The target is a PepSY domain-containing protein from Chlorobiales.

Target sequence: MKEKPIVDLKEAAQKALDHFYHVSKDAGYQNVAIEEIEKSENGEFWNVTIGYDAPTTDSVYSLSATARRFKILKVDILTEEVVSMKIRTFG

Starting antibody Fv, with VH and VL each numbered sequentially: VH: DVQLVESGGGLVQPGGSRKLSCAASGFTFSKYHMHWVRQAPEKGLEWVAYIIHETNFTYYADTVKGRFTISRDNPKNTLFLQMTSLRSEDTAMYYCARSPSSDIDEANRMDVWGAGTTVTVSS VL: DIQLTQSPASLAVSLGQRVTISCRASESIDGHLFSTFQWYQQKPGQPPKLLIYAIDKLESGVPARFSGSGSGTDFSLNIHPVEEDDIAMYFCQQGTLNKATFGGGTKLEIK

A model of the two together, with the target as the first chain:
């Protein structure tokens, strides 16, 4: 087995955050946090769950309301690339 | 030669507004997260606000949320704190501080601080 | 939110002695991903100065007589041997990606 670059947990978290900040920079999100990080079942990815406060878009009666939303980002352990960012819901 | 210099403090009446500035030099400003931390007279430190090295993402202590706005101008190496609806309990020395952005667990490693600027809120 | 309780609030020791300053978190920091722990020194009329980061790592330029330790809810700053230059307030700090909290401070004096 030859040595290949392997993204550790901290590096994966940073890559996921950088990607989230880049694609979300104009969305008005606040309180960004890493909620959960775990290796995928097949060991090929870090699954990074990012939580954030998003403005509520459907409420005309709530002038300052936010809702906690979550995204799960997959970071390839070998390439260091974020390969997907998807909505994550409870459960 | 890394230096942070706050300015804009002074006496303000309750309900008033004030904008603080923090001028940075000697380092690549855009690569650092920036913080405001305050210290009331004869009291401890209270974190106030934090802005990541990107300009769109901010964090606030509950005691100031909705009243204070942190911002930065990376081309001008300047950090700001816009304060509104000031209260007597906002009276404090206000420090700016930086932290590294390259490691996720160093976001609160405040390795350089300014000398502070005093805001006094009194009638 | 994590609250930090420092003890003692103040102490006076002789030069050359060992000092241990304790900081207790209201809940384990292990439950917060990438939560970190720092120690700061503040001399009168000066801003805080970073001593220890990431629980036990010494900031560049800080004398080796300072050390940090701890896990979970219990953290300590150790100073040995205490020197006259160490007269100051000491603050612990816990932080996550989006929030930071400081302890109430410990005043160190030399007898």
């Amino acid at each position: 087995m030859k040595e290949k670059p392997i993204v550790d947990l901290k590096e994966a978290a940073q890559k996921a955050l950088d990607h989230f900040y880049h694609v979300s920079k104009d969305a008005g999100y606040q309180n960004v946090a890493i909620e959960e990080i775990e290796k995928s079942e097949n060991g090929e990815f870090w699954n990074v769950t990012i939580g954030y406060d998003a403005p509520t878009t459907d409420s005309v009666y709530s002038l300052s309301a936010t809702a906690r939303r979550f995204k799960i980002l997959k970071v390839d352990i070998l390439t260091e690339e974020v390969v997907s960012m998807k909505i994550r819901t409870f459960g | 030669d890394v230096q942070l210099v706050e300015s804009g403090g002074g006496l303000v009446q309750p309900g008033g507004s004030r904008k603080l500035s923090c001028a940075a030099s000697g380092f690549t400003f855009s690569k650092y997260h920036m913080h405001w931390v305050r210290q009331a007279p004869e009291k401890g430190l209270e974190w106030v606000a934090y802005i990541i090295h990107e300009t769109n993402f901010t964090y606030y202590a509950d005691t100031v949320k909705g009243r204070f706005t942190i911002s930065r101008d990376n081309p001008k190496n300047t950090l700001f704190l816009q304060m509104t609806s000031l209260r007597s309990e906002d009276t404090a020395m206000y420090y700016c501080a930086r932290s590294p952005s390259s490691d996720i667990d160093e976001a609160n490693r405040m390795d350089v601080w300014g000398a502070g600027t005093t805001v006094t809120v009194s009638s | 939110d994590i609250q930090l309780t420092q003890s003692p609030a103040s102490l006076a020791v002789s030069l050359g002695q060992r000092v241990t300053i304790s900081c207790r978190a209201s809940e384990s920091i292990d439950g917060h991903l990438f939560s970190t722990f720092q120690w700061y020194q503040q001399k009168p009329g000066q801003p805080p100065k970073l001593l220890i980061y990431a629980i036990d790592k010494l900031e560049s330029g800080v004398p080796a007589r300072f050390s940090g330790s701890g896990s979970g809810t219990d953290f300590s700053l150790n100073i040995h041997p205490v020197e006259e230059d160490d007269i100051a307030m000491y603050f612990c700090q816990q932080g996550t990606l989006n929030k930071a909290t400081f302890g109430g401070g410990t005043k160190l004096e030399i007898k």

Every structure and binding outcome described here is computed rather than measured.

## Trial 1: VH S102D + VL L97Y

The starting Fv is the first working design. Its VH S102, in CDR-H3, only grazes target Q14, while VL L97, in CDR-L3, rests against target L17 and A33. With S102D + L97Y, the interface is predicted to bind better, and the variant becomes the working design.

VH D102 remains peripheral. VL Y97 keeps the leucine's partners, reaches target I34 and hydrogen-bonds to its backbone, while VL L33 loses contact with that residue. Tyrosine's reach may help, although its effect is not separated from that of the aspartate.

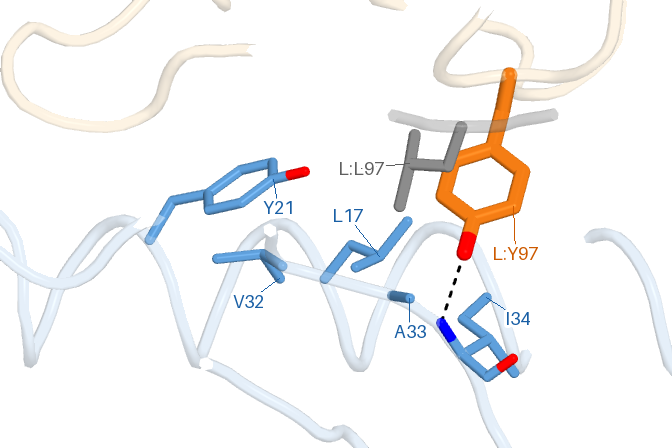
VL L97Y beside target L17, A33 and I34, with the old side chain gray, the new one orange and target residues blue. In every panel, a dashed line is a polar contact in that particular model; a bond that most other predictions lack is treated as absent in the text.

## Trial 2: VH T58L + VL F34W

VH T58, in CDR-H2, brushes target Q30 and N31. VL F34, in CDR-L1, lies against target L9, K10, A13 and I37. Predicted binding strength for T58L + F34W is far lower than for the working design, which is kept.

The variant cannot be placed reliably on the target. Tryptophan may be too large for the patch that phenylalanine covers, though the leucine could also contribute.

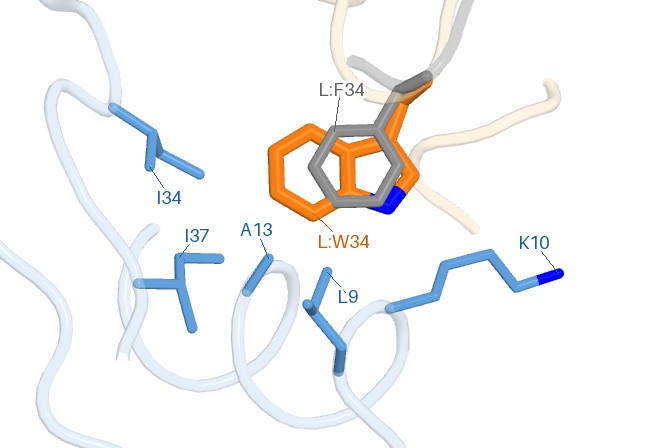
VL F34W near target L9, K10, A13 and I37.

## Trial 3: VH F57Y + I104W, VL F34T + Y97D

VH F57 contacts target F20, Y21, S24, K25, Y29 and V32. VH I104 meets target K10, A13 and L17, and its backbone hydrogen-bonds to Q14. VL F34 covers the patch around target A13, and VL Y97 spans target L17, A33 and I34. After these substitutions, the binder is expected to hold the target far more loosely, so none is retained.

No dependable complex emerges. Threonine and aspartate bring polar groups to largely nonpolar sites, while the VH changes add bulk, and any of them could be responsible.

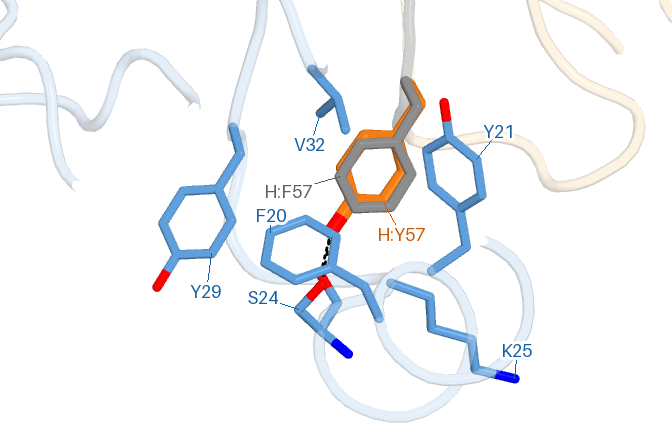
VH F57Y among target F20, Y21, S24, K25, Y29 and V32.

## Trial 4: VH D103Y + I104P, VL L33W

VH D103 forms a salt bridge with target K10, and VH I104 lies along the helix from target K10 to L17. VL L33 only skims target L9, I34 and I37. The modelled interface binds better with D103Y + I104P + L33W, and all three are carried forward.

VH Y103 lies against target K10 and E11, and VH P104 against K10 and Q14. VL W33 covers target L9, I34, E36 and I37 and hydrogen-bonds to the E35 backbone. VH H53 gains a hydrogen bond to target D18, while VH Y59 leaves target N31 and V32. Broader aromatic contact and a stiffer CDR-H3 plausibly outweigh the lost salt bridge.

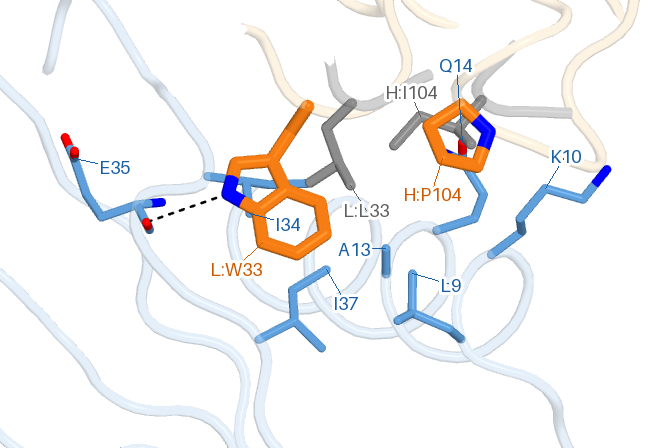
VH I104P and VL L33W with target L9, K10, Q14, I34, E35 and I37.

## Trial 5: VH D102E + Y103T, VL F34I

VH D102 grazes target Q14, VH Y103 meets target K10 and E11, and VL F34 contacts target L9, K10, A13, I34 and I37. Computed binding strength for this variant falls far below that of the working design, which stands.

Its position on the target is uncertain. Two flat rings give way to smaller, branched side chains, which may leave too little contact surface.

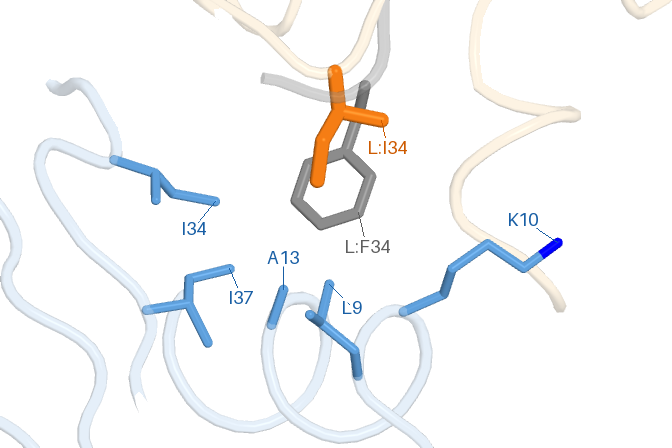
VL F34I, laid onto the earlier design's pose, near target L9, K10, A13, I34 and I37.

## Trial 6: VH S101Y + Y103F + D105F

VH S101 brushes target Q14, Y103 lies against target K10 and E11, and D105 forms a salt bridge with target K10. After these substitutions, the binder is predicted to grip far more loosely, and they are dropped.

VH Y101 hydrogen-bonds to target D18 as VH H53 loses that bond. VH F103 meets target Q14 instead, and VH F105 finds no lasting partner. VH Y59 regains target N31 and V32, but VL F34 loses L9 and K10. Removing the charge that pairs with the lysine may loosen this end of the interface.

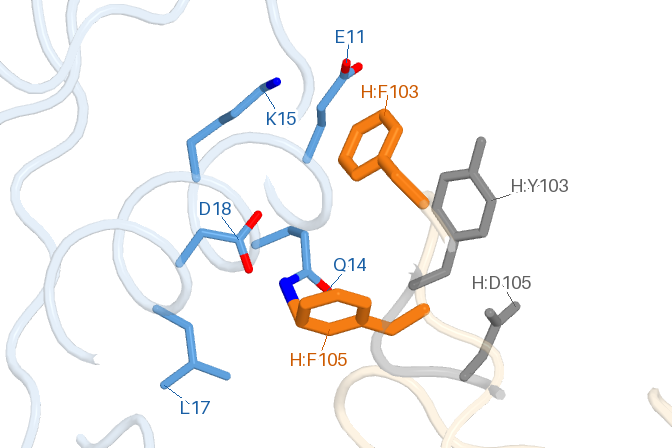
VH Y103F + D105F near target E11, Q14, L17 and D18, with the old binder laid onto the new pose.

## Trial 7: VH I52T + Y59F

Both CDR-H2 residues address target Y21, I52 through packing and Y59 through a hydrogen bond. For I52T + Y59F, the interface is predicted to bind better, and this becomes the working design.

VH T52 and F59 both rest against target Y21, and VH T55 gains contact with target H22. The hydrogen bond is apparently dispensable, perhaps because a polar bond must repay the cost of shedding water whereas ring packing buries nonpolar surface.

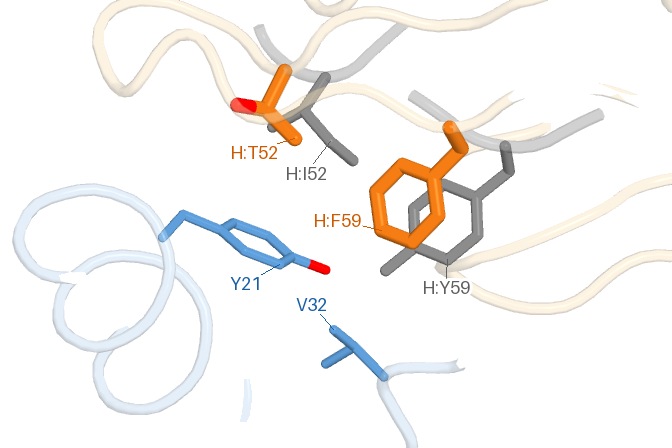
VH Y59F + I52T beside target Y21 and V32.

## Trial 8: VH Y103I + D105Y

VH Y103 contacts target K10 and E11, while D105 pairs with the charge of target K10. Modelled binding strength for Y103I + D105Y is far lower, so the working design is unchanged.

VH I103 has no stable contact, and Y105 only grazes target K10. CDR-H2 gains contacts with target F20, K25 and N31 but loses others with D18, Y21 and H22. As in trial 6, a weakened hold on the lysine is a likely contributor.

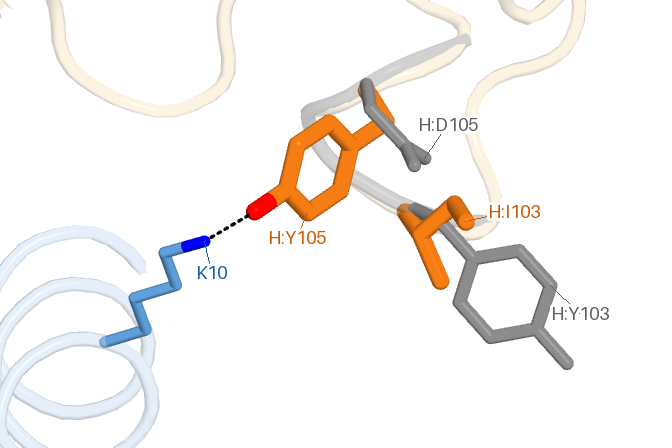
VH Y103I + D105Y near target K10, with the old binder laid onto the new pose.

## Trial 9: VH S101T + P104Y

VH S101 sits at the fringe of target Q14, and P104 lies against target K10 and Q14. After S101T + P104Y, the computed hold on the target is far looser, and both are set aside.

No binding arrangement is predicted with certainty. Tyrosine is much larger than proline and frees the backbone, so it may change how CDR-H3 meets the helix.

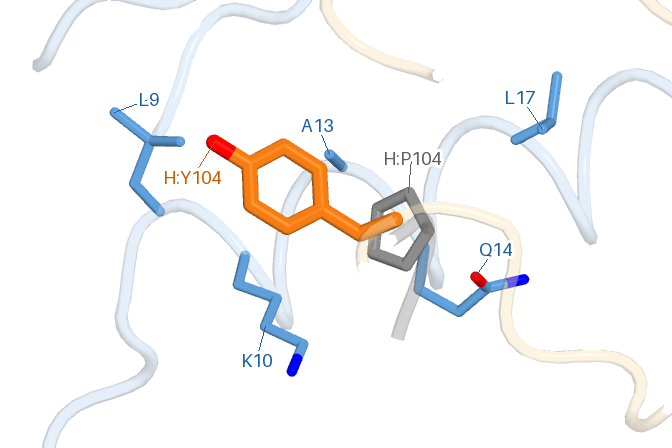
VH P104Y near target K10, A13, Q14 and L17.

## Trial 10: VH F57T + Y103E + P104L, VL F34S

VH F57 contacts target Y21, S24, K25, Y29 and V32. VH Y103 and P104 together cover target K10, E11 and Q14, and VL F34 fills the patch around target A13. The variant's interface is expected to bind far worse, and the working design stays.

The prediction settles on no reliable complex. Losing three aromatic rings at once probably strips away much of the packing.

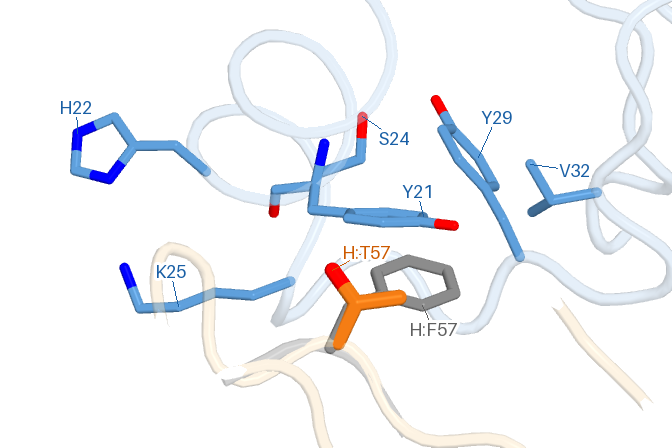
VH F57T, laid onto the earlier design's pose, near target Y21, S24, K25, Y29 and V32.

## Trial 11: VL F34Y + Y97T + N98P

VL F34 bridges the target's helix at A13 and its strand at I34 and I37. VL Y97 contacts target L17, A33 and I34, and VL N98 hydrogen-bonds to the target V32 backbone. Predicted binding strength is far below that of the working design, which is retained.

The variant's placement is unresolved. Proline cannot donate a hydrogen bond, threonine has little reach, and tyrosine adds a hydroxyl to a mostly nonpolar site, so several explanations remain open.

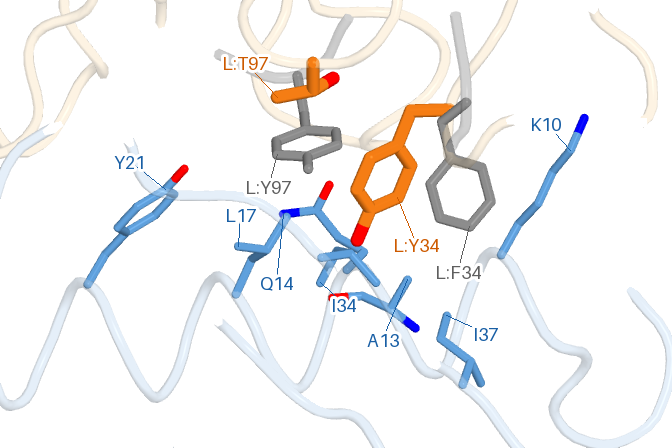
VL F34Y + Y97T near target K10, A13, L17, I34 and I37.

## Trial 12: VH H53Y + F57V + Y103W + P104Y

VH H53 touches and hydrogen-bonds to target D18, and F57 spreads from target Y21 to V32. VH Y103 and P104 cover target K10, E11 and Q14. After these substitutions, the modelled binder holds on far more loosely, and none is kept.

VH W103 adds target Q14, while Y104 contacts Q14, L17, D18 and Y21, with hydrogen bonds to Q14 and D18. VH F59 gains target V32. However, VH Y53 disengages, VH V57 keeps only target Y21, and VL F34 loses target L9 and I37. New contacts in one loop apparently cannot offset losses in the others.

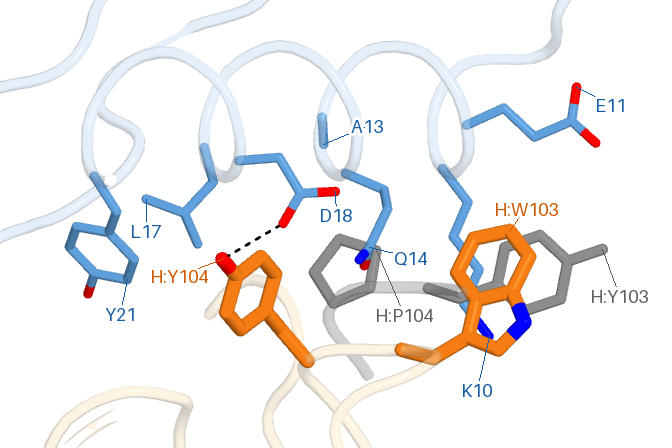
VH P104Y + Y103W along target K10, E11, Q14, L17, D18 and Y21.

## Trial 13: VH P104N, VL W33L + F34V

VH P104 meets target K10 and Q14. VL W33 lies on target I34 and I37, which VL F34 also contacts along with L9, K10 and A13. For this variant, the computed interface binds far worse, leaving the working design in place.

No trustworthy complex is obtained. Leucine and valine remain hydrophobic, but they may be too small to replace the CDR-L1 rings, and asparagine lacks proline's rigidity.

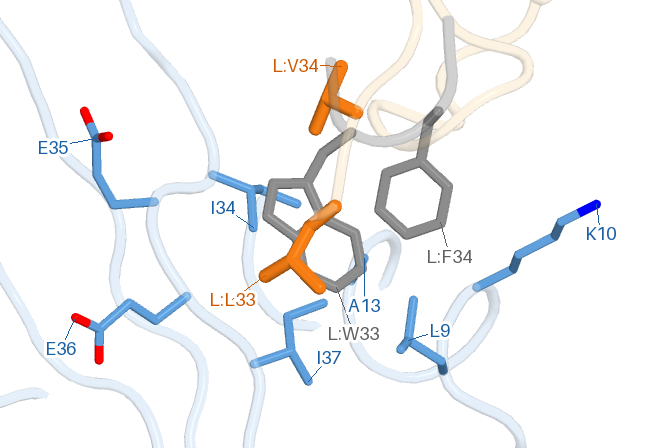
VL F34V + W33L near target L9, K10, A13, I34 and I37.

## Trial 14: VH N56G + T58S + A107V, VL Y97L

VH N56 brushes target K25, while VH T58 and A107 make no lasting contact. VL Y97 touches target L17, A33 and I34 and hydrogen-bonds to the I34 backbone. Predicted binding strength is higher for this variant, which becomes the working design.

None of the new VH residues engages the target. The restored VL L97 keeps target L17 and A33 without the hydrogen bond, which is thus not essential. VL N98 gains packing with target N31 and V32, VH F59 gains V32, and VL F34 loses K10. The loops may settle more comfortably around V32, but the contacts do not identify the substitution responsible.

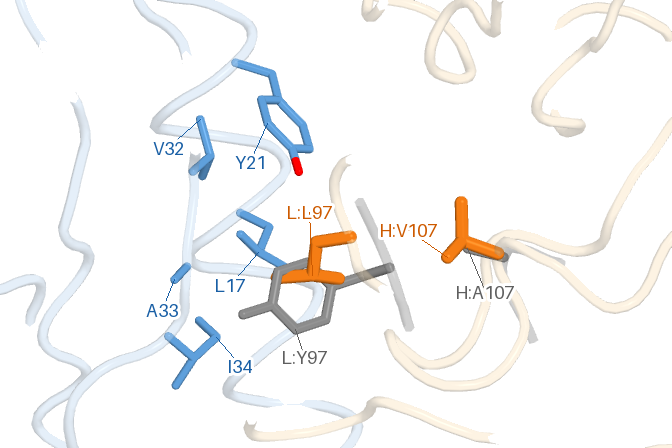
VL Y97L + VH A107V, shown with target L17, Y21, V32, A33 and I34.

## Trial 15: VH F57L + S101Y

VH F57 contacts target Y21, S24, K25, Y29 and V32, whereas S101 only skims target Q14. After F57L + S101Y, the binder is expected to hold far more loosely, and the pair is discarded.

VH L57 retains only target Y21 and K25, Y101 stays peripheral, and VH H53 loses its packing against target D18. Leucine's narrower coverage is the likelier cause, although it is not tested alone.

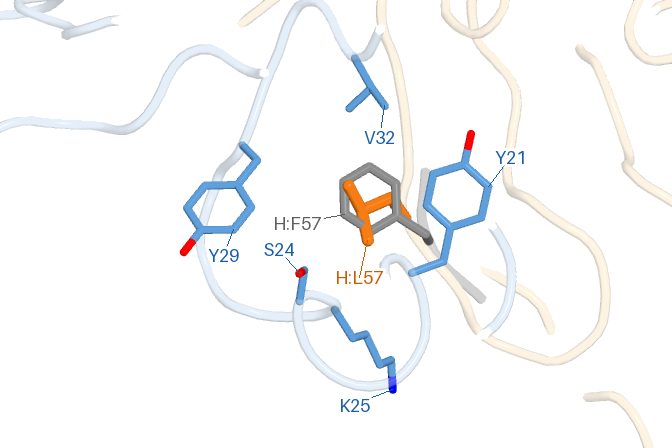
VH F57L among target Y21, S24, K25, Y29 and V32.

## Trial 16: VH Y50E + T52R + F59N, VL W33L

VH Y50 grazes target Y21, T52 rests against it, and F59 contacts both Y21 and V32. VL W33 covers target I34 and I37. The modelled interface of this variant binds far worse, so the working design stands.

The binder shifts on the target. VH R52 still meets target Y21, but E50 and N59 have no stable partners, and contacts with target D18 and H22 disappear. VL L33 now touches target L9, K10 and I34, and VL F34 gains Q14 and L17. Surrounding target Y21 with charged and polar groups may undermine the original arrangement.

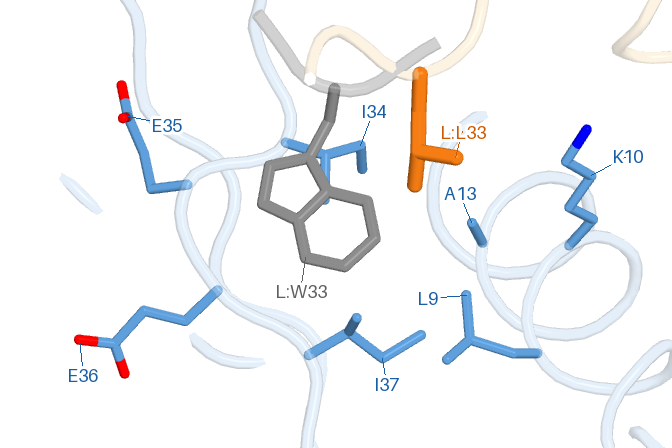
VL W33L near target L9, K10, I34 and I37.

## Trial 17: VH T52M + F59M + D102S, VL N98V

VH T52 and F59 flank target Y21, with F59 also on V32, and VH D102 brushes target K10 and Q14. VL N98 contacts target N31 and V32 and hydrogen-bonds to the V32 backbone. Computed binding strength is lower than for the working design, which is kept.

The methionines preserve the old contacts, M52 adds target D18, and VH S102 stays peripheral. VL V98 only grazes target Y21. Although VL L97 gains target V32, VH F57 loses Y29 and V32, and VH T55 loses H22. Valine's side chain cannot hydrogen-bond, which may loosen the hold on this target loop.

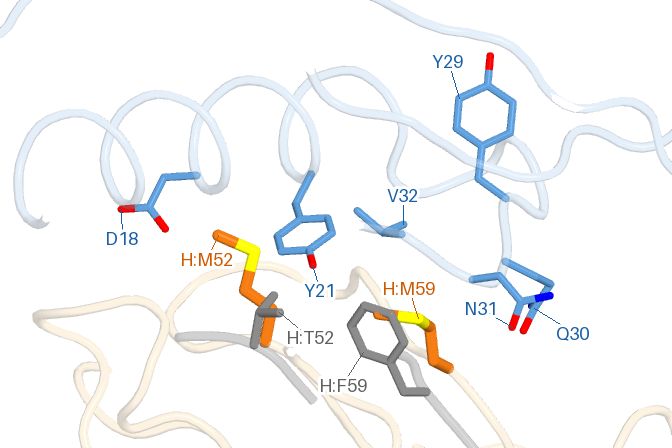
VH F59M + T52M near target D18, Y21 and V32.

## Trial 18: VH P104R + VL N98V

VH P104 now lies against target K10, A13, Q14 and L17, and VL N98 holds target N31 and V32. After P104R + N98V, the predicted grip is far looser, and neither is adopted.

The variant has no dependable placement. Arginine brings bulk and a positive charge close to target K10, which may compound the loss of the asparagine's hydrogen bond.

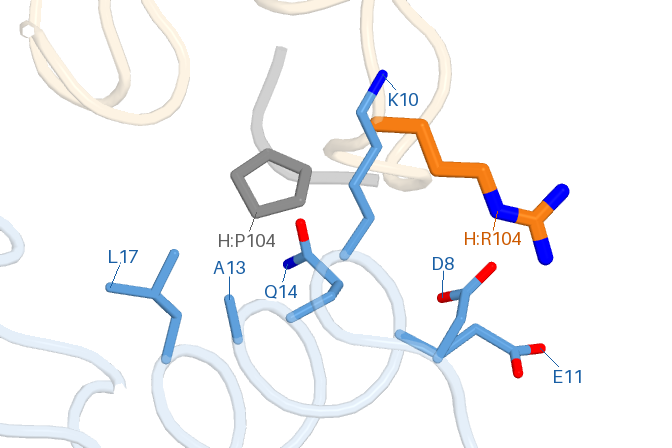
VH P104R, laid onto the earlier design's pose, near target K10, A13, Q14 and L17.

## The resulting design

The best design comes from trial 14. It has a confidently modelled interface and is predicted to bind far better than the starting Fv. It carries VH I52T + N56G + T58S + Y59F + S102D + D103Y + I104P + A107V and VL L33W.

Final sequence: VH: DVQLVESGGGLVQPGGSRKLSCAASGFTFSKYHMHWVRQAPEKGLEWVAYITHETGFSFYADTVKGRFTISRDNPKNTLFLQMTSLRSEDTAMYYCARSPSDYPDEVNRMDVWGAGTTVTVSS VL: DIQLTQSPASLAVSLGQRVTISCRASESIDGHWFSTFQWYQQKPGQPPKLLIYAIDKLESGVPARFSGSGSGTDFSLNIHPVEEDDIAMYFCQQGTLNKATFGGGTKLEIK

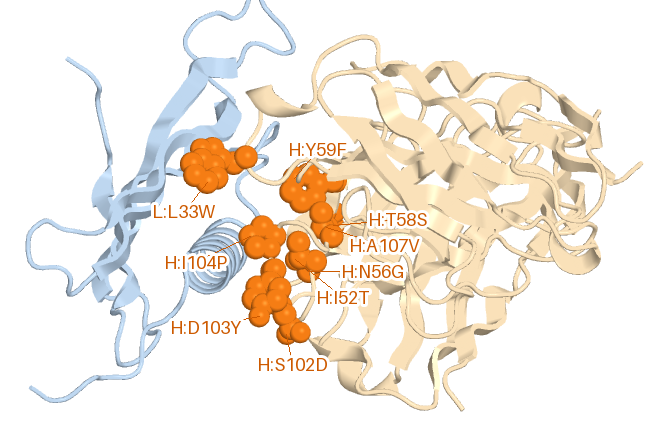
The final complex, with the target pale blue, the binder pale orange and side chains that differ from the start as orange spheres.

## What the target wants

The predictions favor broad aromatic contact at both ends of the interface. VL F34 spans target L9, A13, I34 and I37, with VL W33 beside it on the strand. VH F57 covers target Y21, S24, K25, Y29 and V32, supported by VH F59 and the small T52 around Y21. Every variant that replaces VL F34 or VH F57 is predicted to bind far worse, even with another aromatic residue.

Along the target's helix, the predictions favor tyrosine at VH 103 over K10 and E11, a compact proline at VH 104, and aspartate at VH 105 to pair with K10. VH H53 supplies a hydrogen bond to target D18, and VH T55 touches H22. Leucine at VL 97 suffices for target L17 and A33, while asparagine at VL 98 bonds to the V32 backbone.

The changes to avoid are shrinking the aromatic anchors, removing the charge at VH 105, placing bulky or polar residues at VH 104, crowding target Y21 with charges, and giving up the hydrogen bond at VL 98. Because every trial combines substitutions, these predicted preferences are inferred from recurring patterns, and none is established for a single position alone.